Interviewer: The target is inositol monophosphatase from Pseudomonadota: MSTTGSQPSQSSEPTQLLHLVFGGELTSLEGITFRDLSKLDIVGIFPDYASAAMAWKAKAQQTVDSALTRYFIVHLHKLLQP

The starting binder is an antibody Fv: VH: DVQLQESGPSLVKPSQTLSLTCSVTGDSIKSQNWSWIRKFPGNRLEYMGYVSSKGKAKYNPSLKSRISITRDTSKNQYYLDLNSVTTEDTATYYCANFFLDYWGQGTLVTVSA VL: DIVLTQSPATLSVTPGNSVSLSCRASQSVGYFLHWYQQKSHESPRLLIKFANELESGIPSRFSGSGSGTDFTLSINSVETEDFGMYFCQQDLNRLYTFGGGTKLEIK

Backbone model:
Amino acid sequence: MSTTGSQPSQSSEPTQLLHLVFGGELTSLEGITFRDLSKLDIVGIFPDYASAAMAWKAKAQQTVDSALTRYFIVHLHKLLQP
Amino acid sequence: DVQLQESGPSLVKPSQTLSLTCSVTGDSIKSQNWSWIRKFPGNRLEYMGYVSSKGKAKYNPSLKSRISITRDTSKNQYYLDLNSVTTEDTATYYCANFFLDYWGQGTLVTVSA
Amino acid sequence: DIVLTQSPATLSVTPGNSVSLSCRASQSVGYFLHWYQQKSHESPRLLIKFANELESGIPSRFSGSGSGTDFTLSINSVETEDFGMYFCQQDLNRLYTFGGGTKLEIK
């Protein structure tokens, strides 16, 4: 008896693409050197770009009047190697 | 669904003050930062400045002595005043949010005698 | 000021061909470089954030690359709705600056 090849349904599970959002006060805009590493704001690690971008926007908007404060989105998922 | 709409005169004489209003609907302006941008004939864009959620403004240095950006949170509006205009201020003026992902339609202002 | 220099100023292309647009910054902006499209009689539309992040709703034929001072916007297989002006913008300095633009027109 031949087996009937039934293909399983495709999974729609979202792919984790971890992104880190962090920031702090830079010493100047010409590099990425922070004035005080103990005061870095580690906002969080997010499961996709969209959620990281929302967190980045919130922080960027809140800190607009601090001329040297900048936030960064780091694509952690591209740096993690099994 | 945030919407921005510029209003004001389309013709201003040299040496006068150009005054524009941006009316914002669909969100409150109080807790956000808001921008003015202009596009000259020949398609050059210039960021003019912003007013912050704390009511502080920061201006493009090329405009510093002539520009004022203010807001009225009770009317959900913010404003551009540009003093002592010349024909070189002829441009389409846009209001936009701070991140420049929401823009008004733009309003052409011609400075002409 | 951070000066952004776009080249070429005008790019004539037959639909279906691919193009690349250049933006060069006078100092490093890291990845704080964004791309906008502006069609005639429309407001600018955000295409790409942070050098290479495609904005929601933008076709995948658009892509961005580069960091620091050299940036490229690429359009694979140009379509007729793609003709118009393209601008780069930096937001490392919060008094933003724009490039001079590239006009993409039909050949």
């Amino acid at each position: 008896m031949s087996t009937t090849g039934s293909q399983p349904s495709q999974s729609s599970e979202p792919t984790q693409l971890l992104h880190l959002v962090f920031g702090g006060e830079l010493t100047s805009l010409e590099g990425i050197t922070f004035r005080d590493l103990s005061k870095l704001d580690i906002v969080g690690i997010f499961p996709d770009y969209a959620s990281a971008a929302m967190a980045w926007k919130a922080k960027a908007q809140q800190t607009v009047d601090s001329a040297l404060t900048r936030y960064f989105i780091v694509h952690l998922h591209k740096l993690l190697q099994p | 669904d945030v919407q921005l709409q510029e209003s004001g005169p389309s013709l201003v004489k040299p040496s006068q003050t150009l005054s524009l209003t941006c009316s914002v609907t669909g969100d409150s302006i109080k807790s956000q930062n808001w921008s003015w941008i202009r596009k000259f004939p020949g398609n050059r864009l210039e960021y003019m400045g912003y007013v912050s959620s704390k009511g502080k403004a920061k201006y493009n240095p090329s405009l510093k002595s002539r520009i004022s950006i203010t807001r009225d949170t009770s009317k959900n509006q913010y404003y551009l005043d540009l003093n002592s205009v010349t024909t070189e201020d002829t441009a389409t003026y846009y209001c936009a949010n701070f991140f420049l992902d929401y823009w008004g339609q733009g309003t052409l202002v011609t400075v002409s005698a | 000021d951070i000066v952004l220099t776009q080249s070429p100023a005008t790019l004539s292309v037959t639909p279906g061909n691919s193009v690349s647009l250049s933006c060069r910054a006078s100092q490093s902006v890291g990845y704080f470089l964004h791309w906008y499209q502006q069609k005639s009689h429309e407001s600018p539309r955000l295409l790409i954030k942070f050098a290479n992040e495609l904005e929601s709703g933008i076709p995948s034929r658009f892509s961005g690359s580069g960091s620091g001072t050299d940036f490229t916007l690429s359009i694979n297989s140009v379509e007729t709705e793609d003709f118009g002006m393209y601008f780069c913008q930096q937001d490392l300095n919060r008094l933003y600056t724009f490039g001079g633009g590239t006009k993409l027109e039909i050949k």

Where do they meet?

Designer: Numbering is sequential along each chain, and residues not marked heavy or light are the target's. The heavy chain covers helical W56, K57, A60 and Q61, plus loop residues V64 and D65. The light chain shares W56 and that loop, and reaches L29, Y49 and the strand from T69 to H75. All structures and binding effects here are predictions, with no binder made or assayed.

Interviewer: Round one combines heavy Y50D and F99Q with light D91Y and R94M. What do the originals touch?

Designer: Heavy Y50 rests on V64, and heavy F99 on W56, K57, A60 and Q61. Light D91 grazes W56 and R70, while light R94 hydrogen-bonds to the backbone of T63, V64, S66 and T69. Predicted affinity decreases sharply. No reliable pose emerges, so no single substitution can be blamed, and the starting design stays.

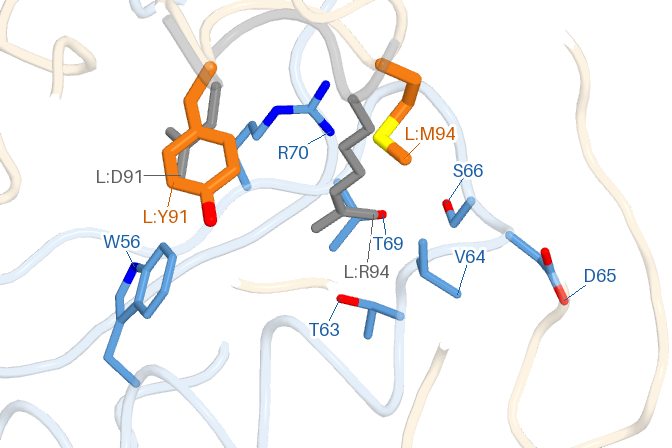
Light R94M and D91Y laid onto the earlier pose near W56, V64 and R70, with old side chains gray, new ones orange and target residues blue. Here and below, any dashes link polar atoms that lie close in one sampled model; the text counts only contacts that most of the models share.

Interviewer: What about heavy N33A with light N93D?

Designer: Heavy N33 bonds to Q61's backbone and touches V64; light N93 brushes R70. Computed binding goes up, and both are kept. The alanine bonds to Q61 through its own backbone, and the aspartate skims L29 and R70. A negative charge near R70 may help, but the two effects can't be separated.

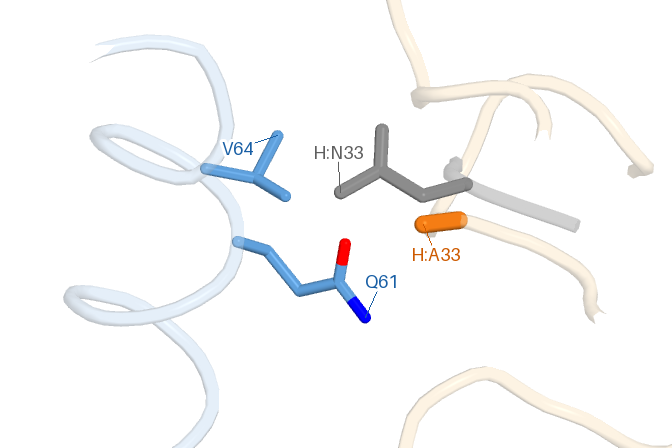
Heavy N33A beside Q61 and V64.

Interviewer: And light G30I?

Designer: The glycine has no steady contact. This substitution is expected to enhance affinity and joins the best design so far. Isoleucine lies against I32 and F72, probably burying exposed hydrophobic surface, and light F50 gains contact with I73.

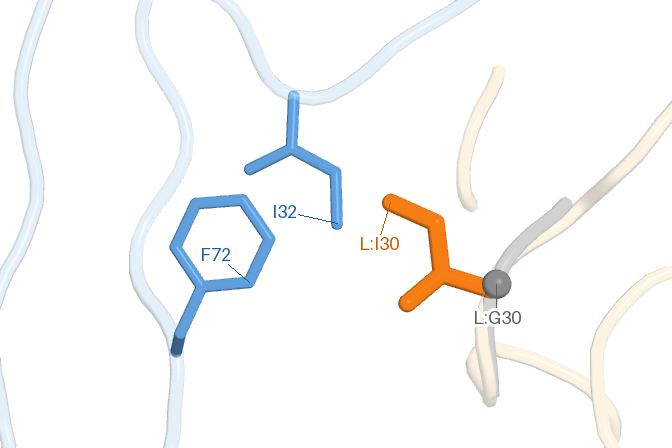
Light G30I beside I32 and F72.

Interviewer: What does heavy F99Y do?

Designer: The phenylalanine spans W56, K57, A60 and Q61. Predicted affinity decreases, so it stays. Tyrosine bonds to K57's backbone but loses A60 and Q61, suggesting that accommodating the hydroxyl spoils the fit along the helix.

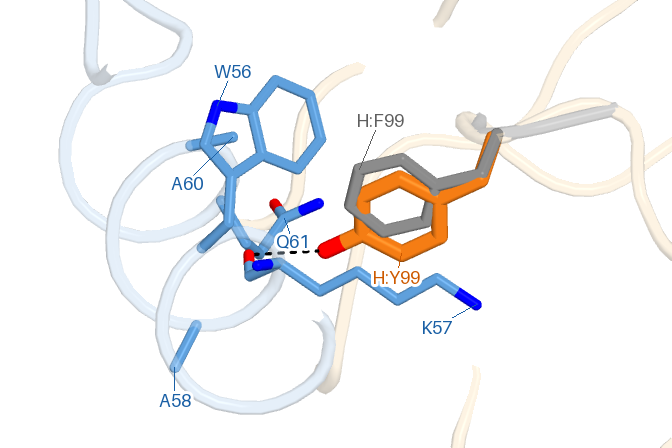
Heavy F99Y with W56, K57, A60 and Q61.

Interviewer: How about light F32V and F50Y together?

Designer: Light F32 sits against W56 and F72, and light F50 against Y49, W56 and I73. The pair is predicted to be severely damaging and is dropped. Valine makes no lasting contact, and tyrosine loses I73. Valine is probably too short to reach the target's rings, though either change could contribute.

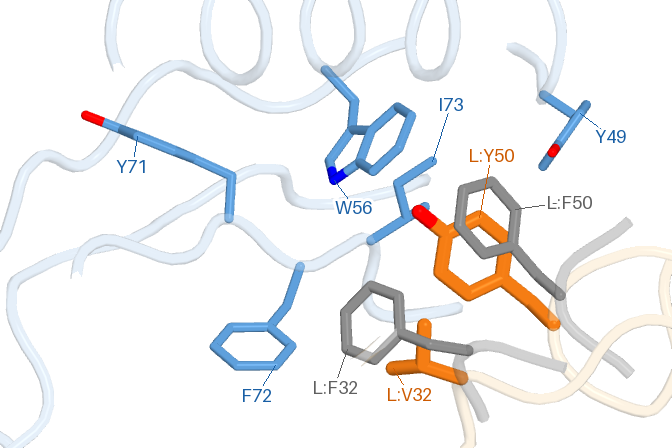
Light F32V and F50Y among Y49, W56, F72 and I73.

Interviewer: And heavy F99L with light F50W?

Designer: These phenylalanines share W56, with the heavy one extending to Q61 and the light one to Y49 and I73. Computed binding goes down, so neither change is kept. Tryptophan adds A53, while leucine gives up A60 and Q61. That loss may outweigh the gain, or the larger ring may fit poorly.

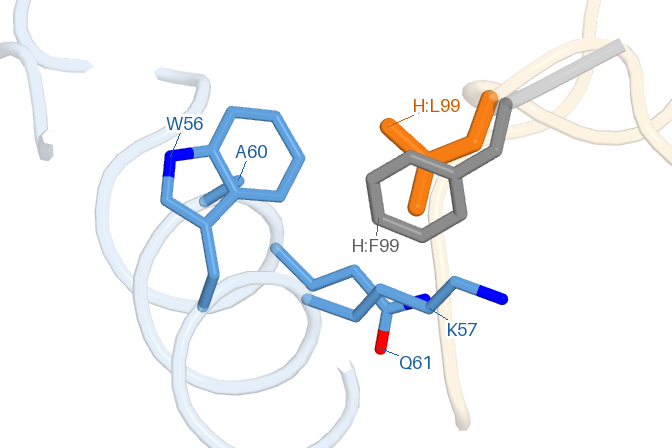
Heavy F99L with W56, K57, A60 and Q61.

Interviewer: The next round has heavy S31D with light E53Q, L92I and R94K.

Designer: Heavy S31 grazes Q61. Light E53 touches Y49 and bonds to H75, light L92 meets L29 and R70, and light R94 holds the loop around V64. The set is expected to reduce affinity and is discarded. Glutamine loses H75, isoleucine leaves L29, lysine misses T69, and aspartate finds no steady partner. Several small losses may add up.

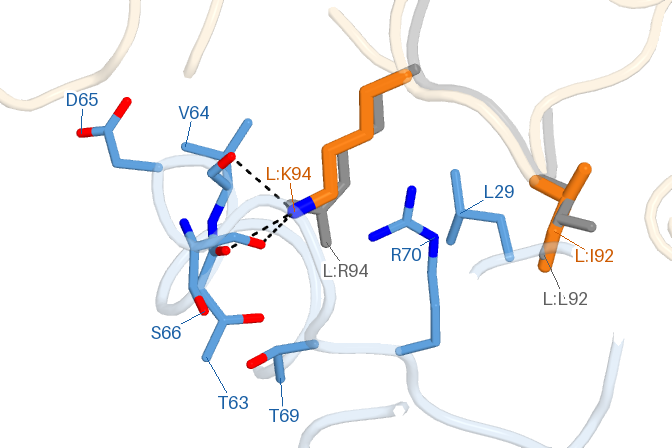
Light R94K and L92I near L29, V64, T69 and R70.

Interviewer: What happens with heavy K54P?

Designer: The lysine only skims Q62 and D65. The substitution is predicted to be neutral and isn't adopted. Proline still brushes D65, so this position seems peripheral.

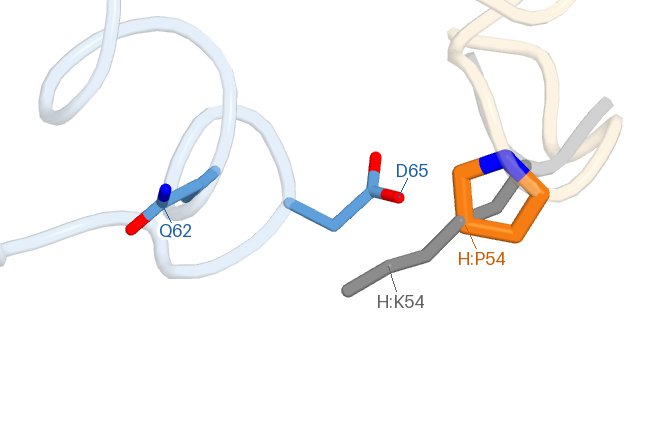
Heavy K54P near Q62 and D65.

Interviewer: Take light Y31F, N52D, D93I and R94Y.

Designer: Light Y31 bonds to I73's backbone, and light R94 to the loop's. Light N52 grazes K78, and light D93 grazes L29 and R70. Computed binding goes down steeply, and all are dropped. Phenylalanine meets I73, aspartate forms a salt bridge with K78, and isoleucine touches L29, but tyrosine makes none of the loop bonds. Their loss plausibly outweighs the gains.

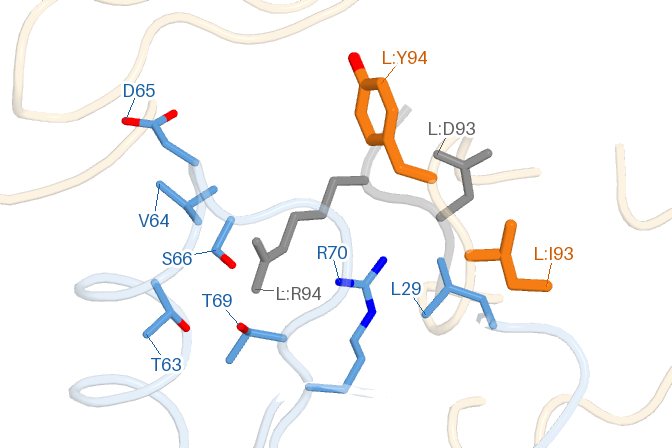
Light R94Y and D93I near L29, T63, V64 and R70.

Interviewer: What of heavy Q32L with heavy F99Q?

Designer: Both originals touch Q61, and the phenylalanine also covers W56, K57 and A60. The pair is predicted to be tolerated, without a gain that would carry it forward. Leucine keeps Q61, and the new glutamine bonds to Q61 and K57's backbone. Polar contacts may make up for the missing ring.

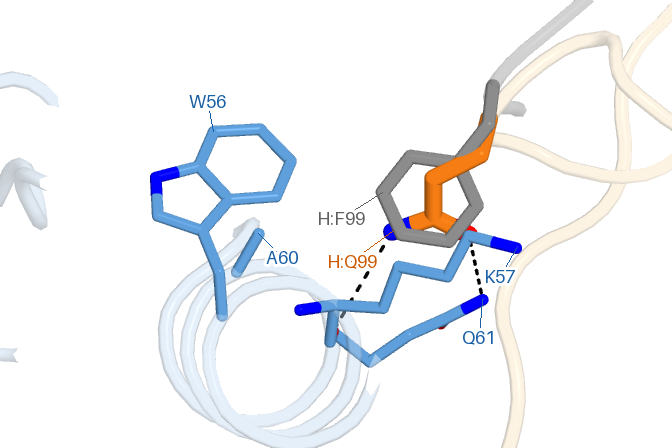
Heavy F99Q with W56, K57, A60 and Q61.

Interviewer: And heavy S52I?

Designer: The serine hydrogen-bonds to D65. Predicted affinity hardly moves, so serine stays. Isoleucine leans on V64 instead, and heavy K56 loses D65, apparently an even trade.

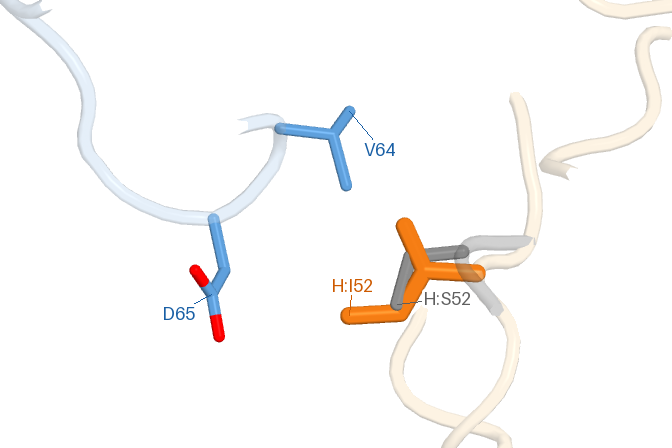
Heavy S52I beside V64 and D65.

Interviewer: Suppose heavy S53F accompanies heavy F99L.

Designer: Heavy S53 just reaches Q61, while heavy F99 lies along that helix. Computed binding is about level, and neither is adopted. The new phenylalanine covers Q62 and V64, and leucine holds W56, K57 and, this time, Q61. Either the added ring or the retained Q61 contact could explain the tolerance.

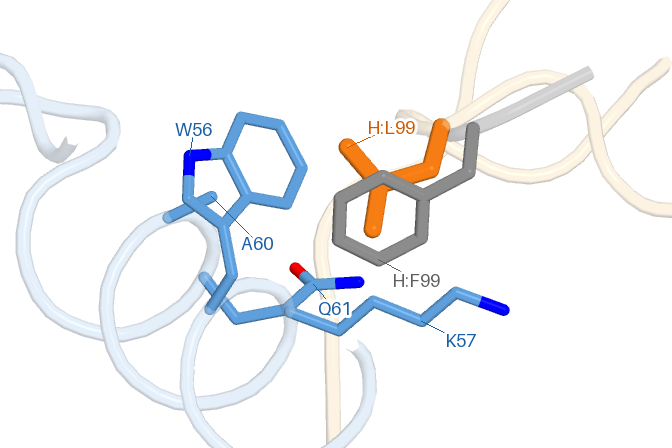
Heavy F99L beside W56, K57, A60 and Q61.

Interviewer: How do heavy Q32D and light L92I fare?

Designer: The glutamine touches Q61; the leucine touches L29 and bonds through its backbone to R70. The pair is predicted to be neutral, leaving the best design so far unchanged. Aspartate keeps Q61. Isoleucine keeps the bond and shifts its packing from L29 to R70, seemingly at little cost.

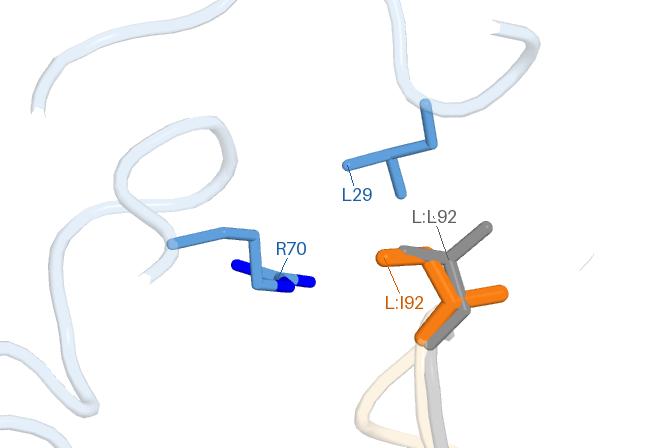
Light L92I with L29 and R70.

Interviewer: Consider heavy Y50E and F99Y with light S28R and Y31F.

Designer: Heavy Y50 covers V64, heavy F99 covers the helix, light S28 brushes L29, and light Y31 bonds to I73. The combination is predicted to be strongly deleterious and is dropped. The pose is too uncertain for contacts to explain it. As in round one, an acid replaces heavy Y50, which may suit hydrophobic V64 poorly, but neither round isolates that.

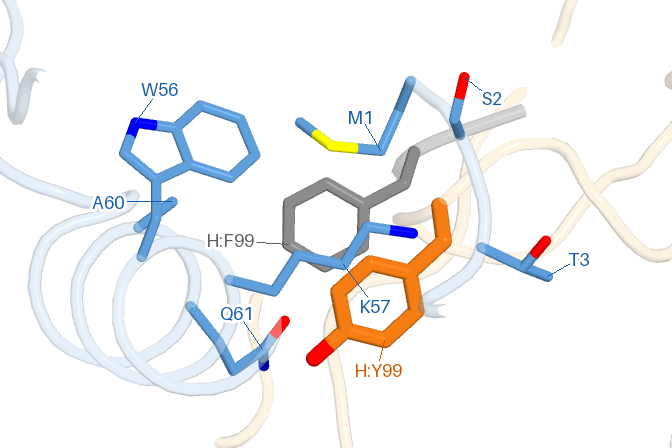
Heavy F99Y with W56, K57, Q61 and the target's M1 to T3.

Interviewer: What about light R94M alone?

Designer: The arginine bonds to the backbone of T63, V64, S66 and T69, and lies against V64 and the similarly charged R70. Predicted affinity decreases, so arginine stays. Methionine retains only the R70 packing. Its side chain can't donate hydrogen bonds, which appear to matter more than relieving charge repulsion.

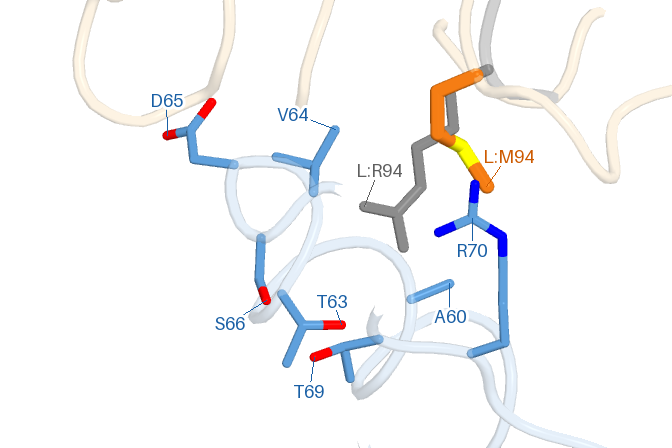
Light R94M with T63, V64, S66, T69 and R70.

Interviewer: And light I30L with light L92S?

Designer: Light I30 contacts I32 and F72, and light L92 contacts L29 and R70. This is expected to reduce affinity and isn't kept. Leucine trades F72 for G31, serine keeps the R70 backbone bond but loses L29, and light F32 leaves W56. Thinner hydrophobic packing is a likely cause.

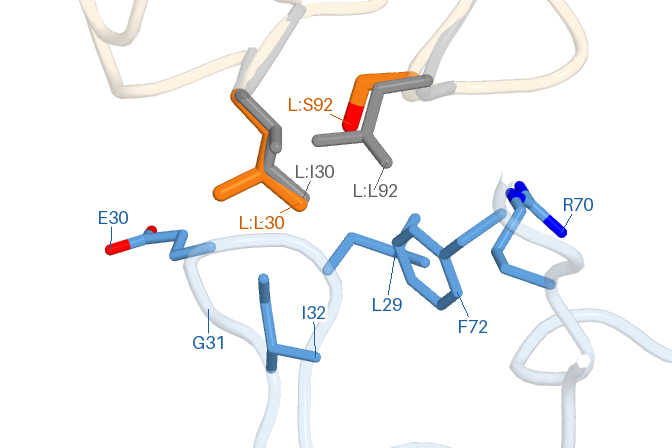
Light I30L and L92S near L29, G31, I32, R70 and F72.

Interviewer: What comes of light Y31N, D91G, L92F and R94K?

Designer: Light Y31 bonds to I73, light D91 grazes W56, light L92 meets L29 and R70, and light R94 holds the loop. The set is predicted to be beneficial and is kept. Phenylalanine reaches L26, L29, R70 and F72, while lysine preserves the backbone bonds to T63, V64 and S66. Asparagine only brushes I73, and glycine has no steady contact. Light Q27 and D93 engage L29, though light I30 loses F72 and light F50 loses I73. The ring may fill a hydrophobic patch, but its share isn't isolated.

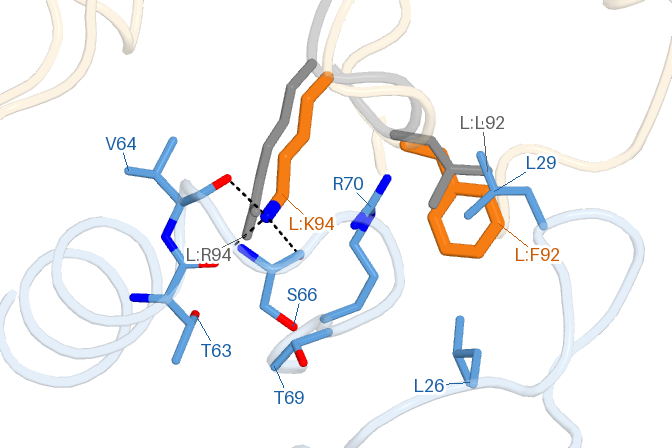
Light R94K and L92F among L26, L29, V64, R70 and F72.

Interviewer: Which design is best overall?

Designer: The one carrying heavy N33A and light G30I, Y31N, D91G, L92F, N93D and R94K. Its interface is confidently modelled, and its predicted binding is far better than at the start: VH: DVQLQESGPSLVKPSQTLSLTCSVTGDSIKSQAWSWIRKFPGNRLEYMGYVSSKGKAKYNPSLKSRISITRDTSKNQYYLDLNSVTTEDTATYYCANFFLDYWGQGTLVTVSA VL: DIVLTQSPATLSVTPGNSVSLSCRASQSVINFLHWYQQKSHESPRLLIKFANELESGIPSRFSGSGSGTDFTLSINSVETEDFGMYFCQQGFDKLYTFGGGTKLEIK

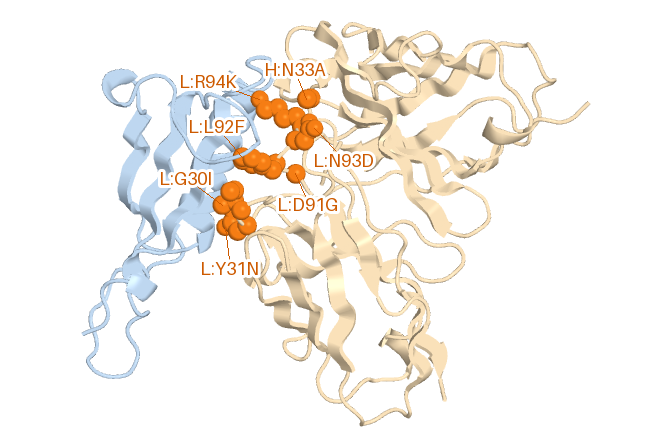
The final complex, with the target pale blue, the binder pale orange and side chains that differ from the start as orange spheres.

Interviewer: So what does this target want from a binder?

Designer: The predictions favor a long hydrogen-bond donor, arginine or lysine, at light 94, facing the backbone from T63 to S66. They favor hydrophobic bulk over L26, L29, I32 and F72, supplied by light I30 and F92, with only the isoleucine's benefit isolated. Phenylalanines at light 32, light 50 and heavy 99 surround W56, while heavy Y50 and F98 cover V64. Heavy D101 pairs with K57, though it is never varied, and light E53 bonds to H75.

Heavy 32 and 52 through 54 look permissive. Heavy 99 accepts leucine or glutamine in combinations that preserve its Q61 contact. The predictions disfavor tyrosine there and methionine at light 94. On the weaker evidence of combined substitutions, they also disfavor tyrosine at light 94, small side chains at light 32 or 92, and acids at heavy 50.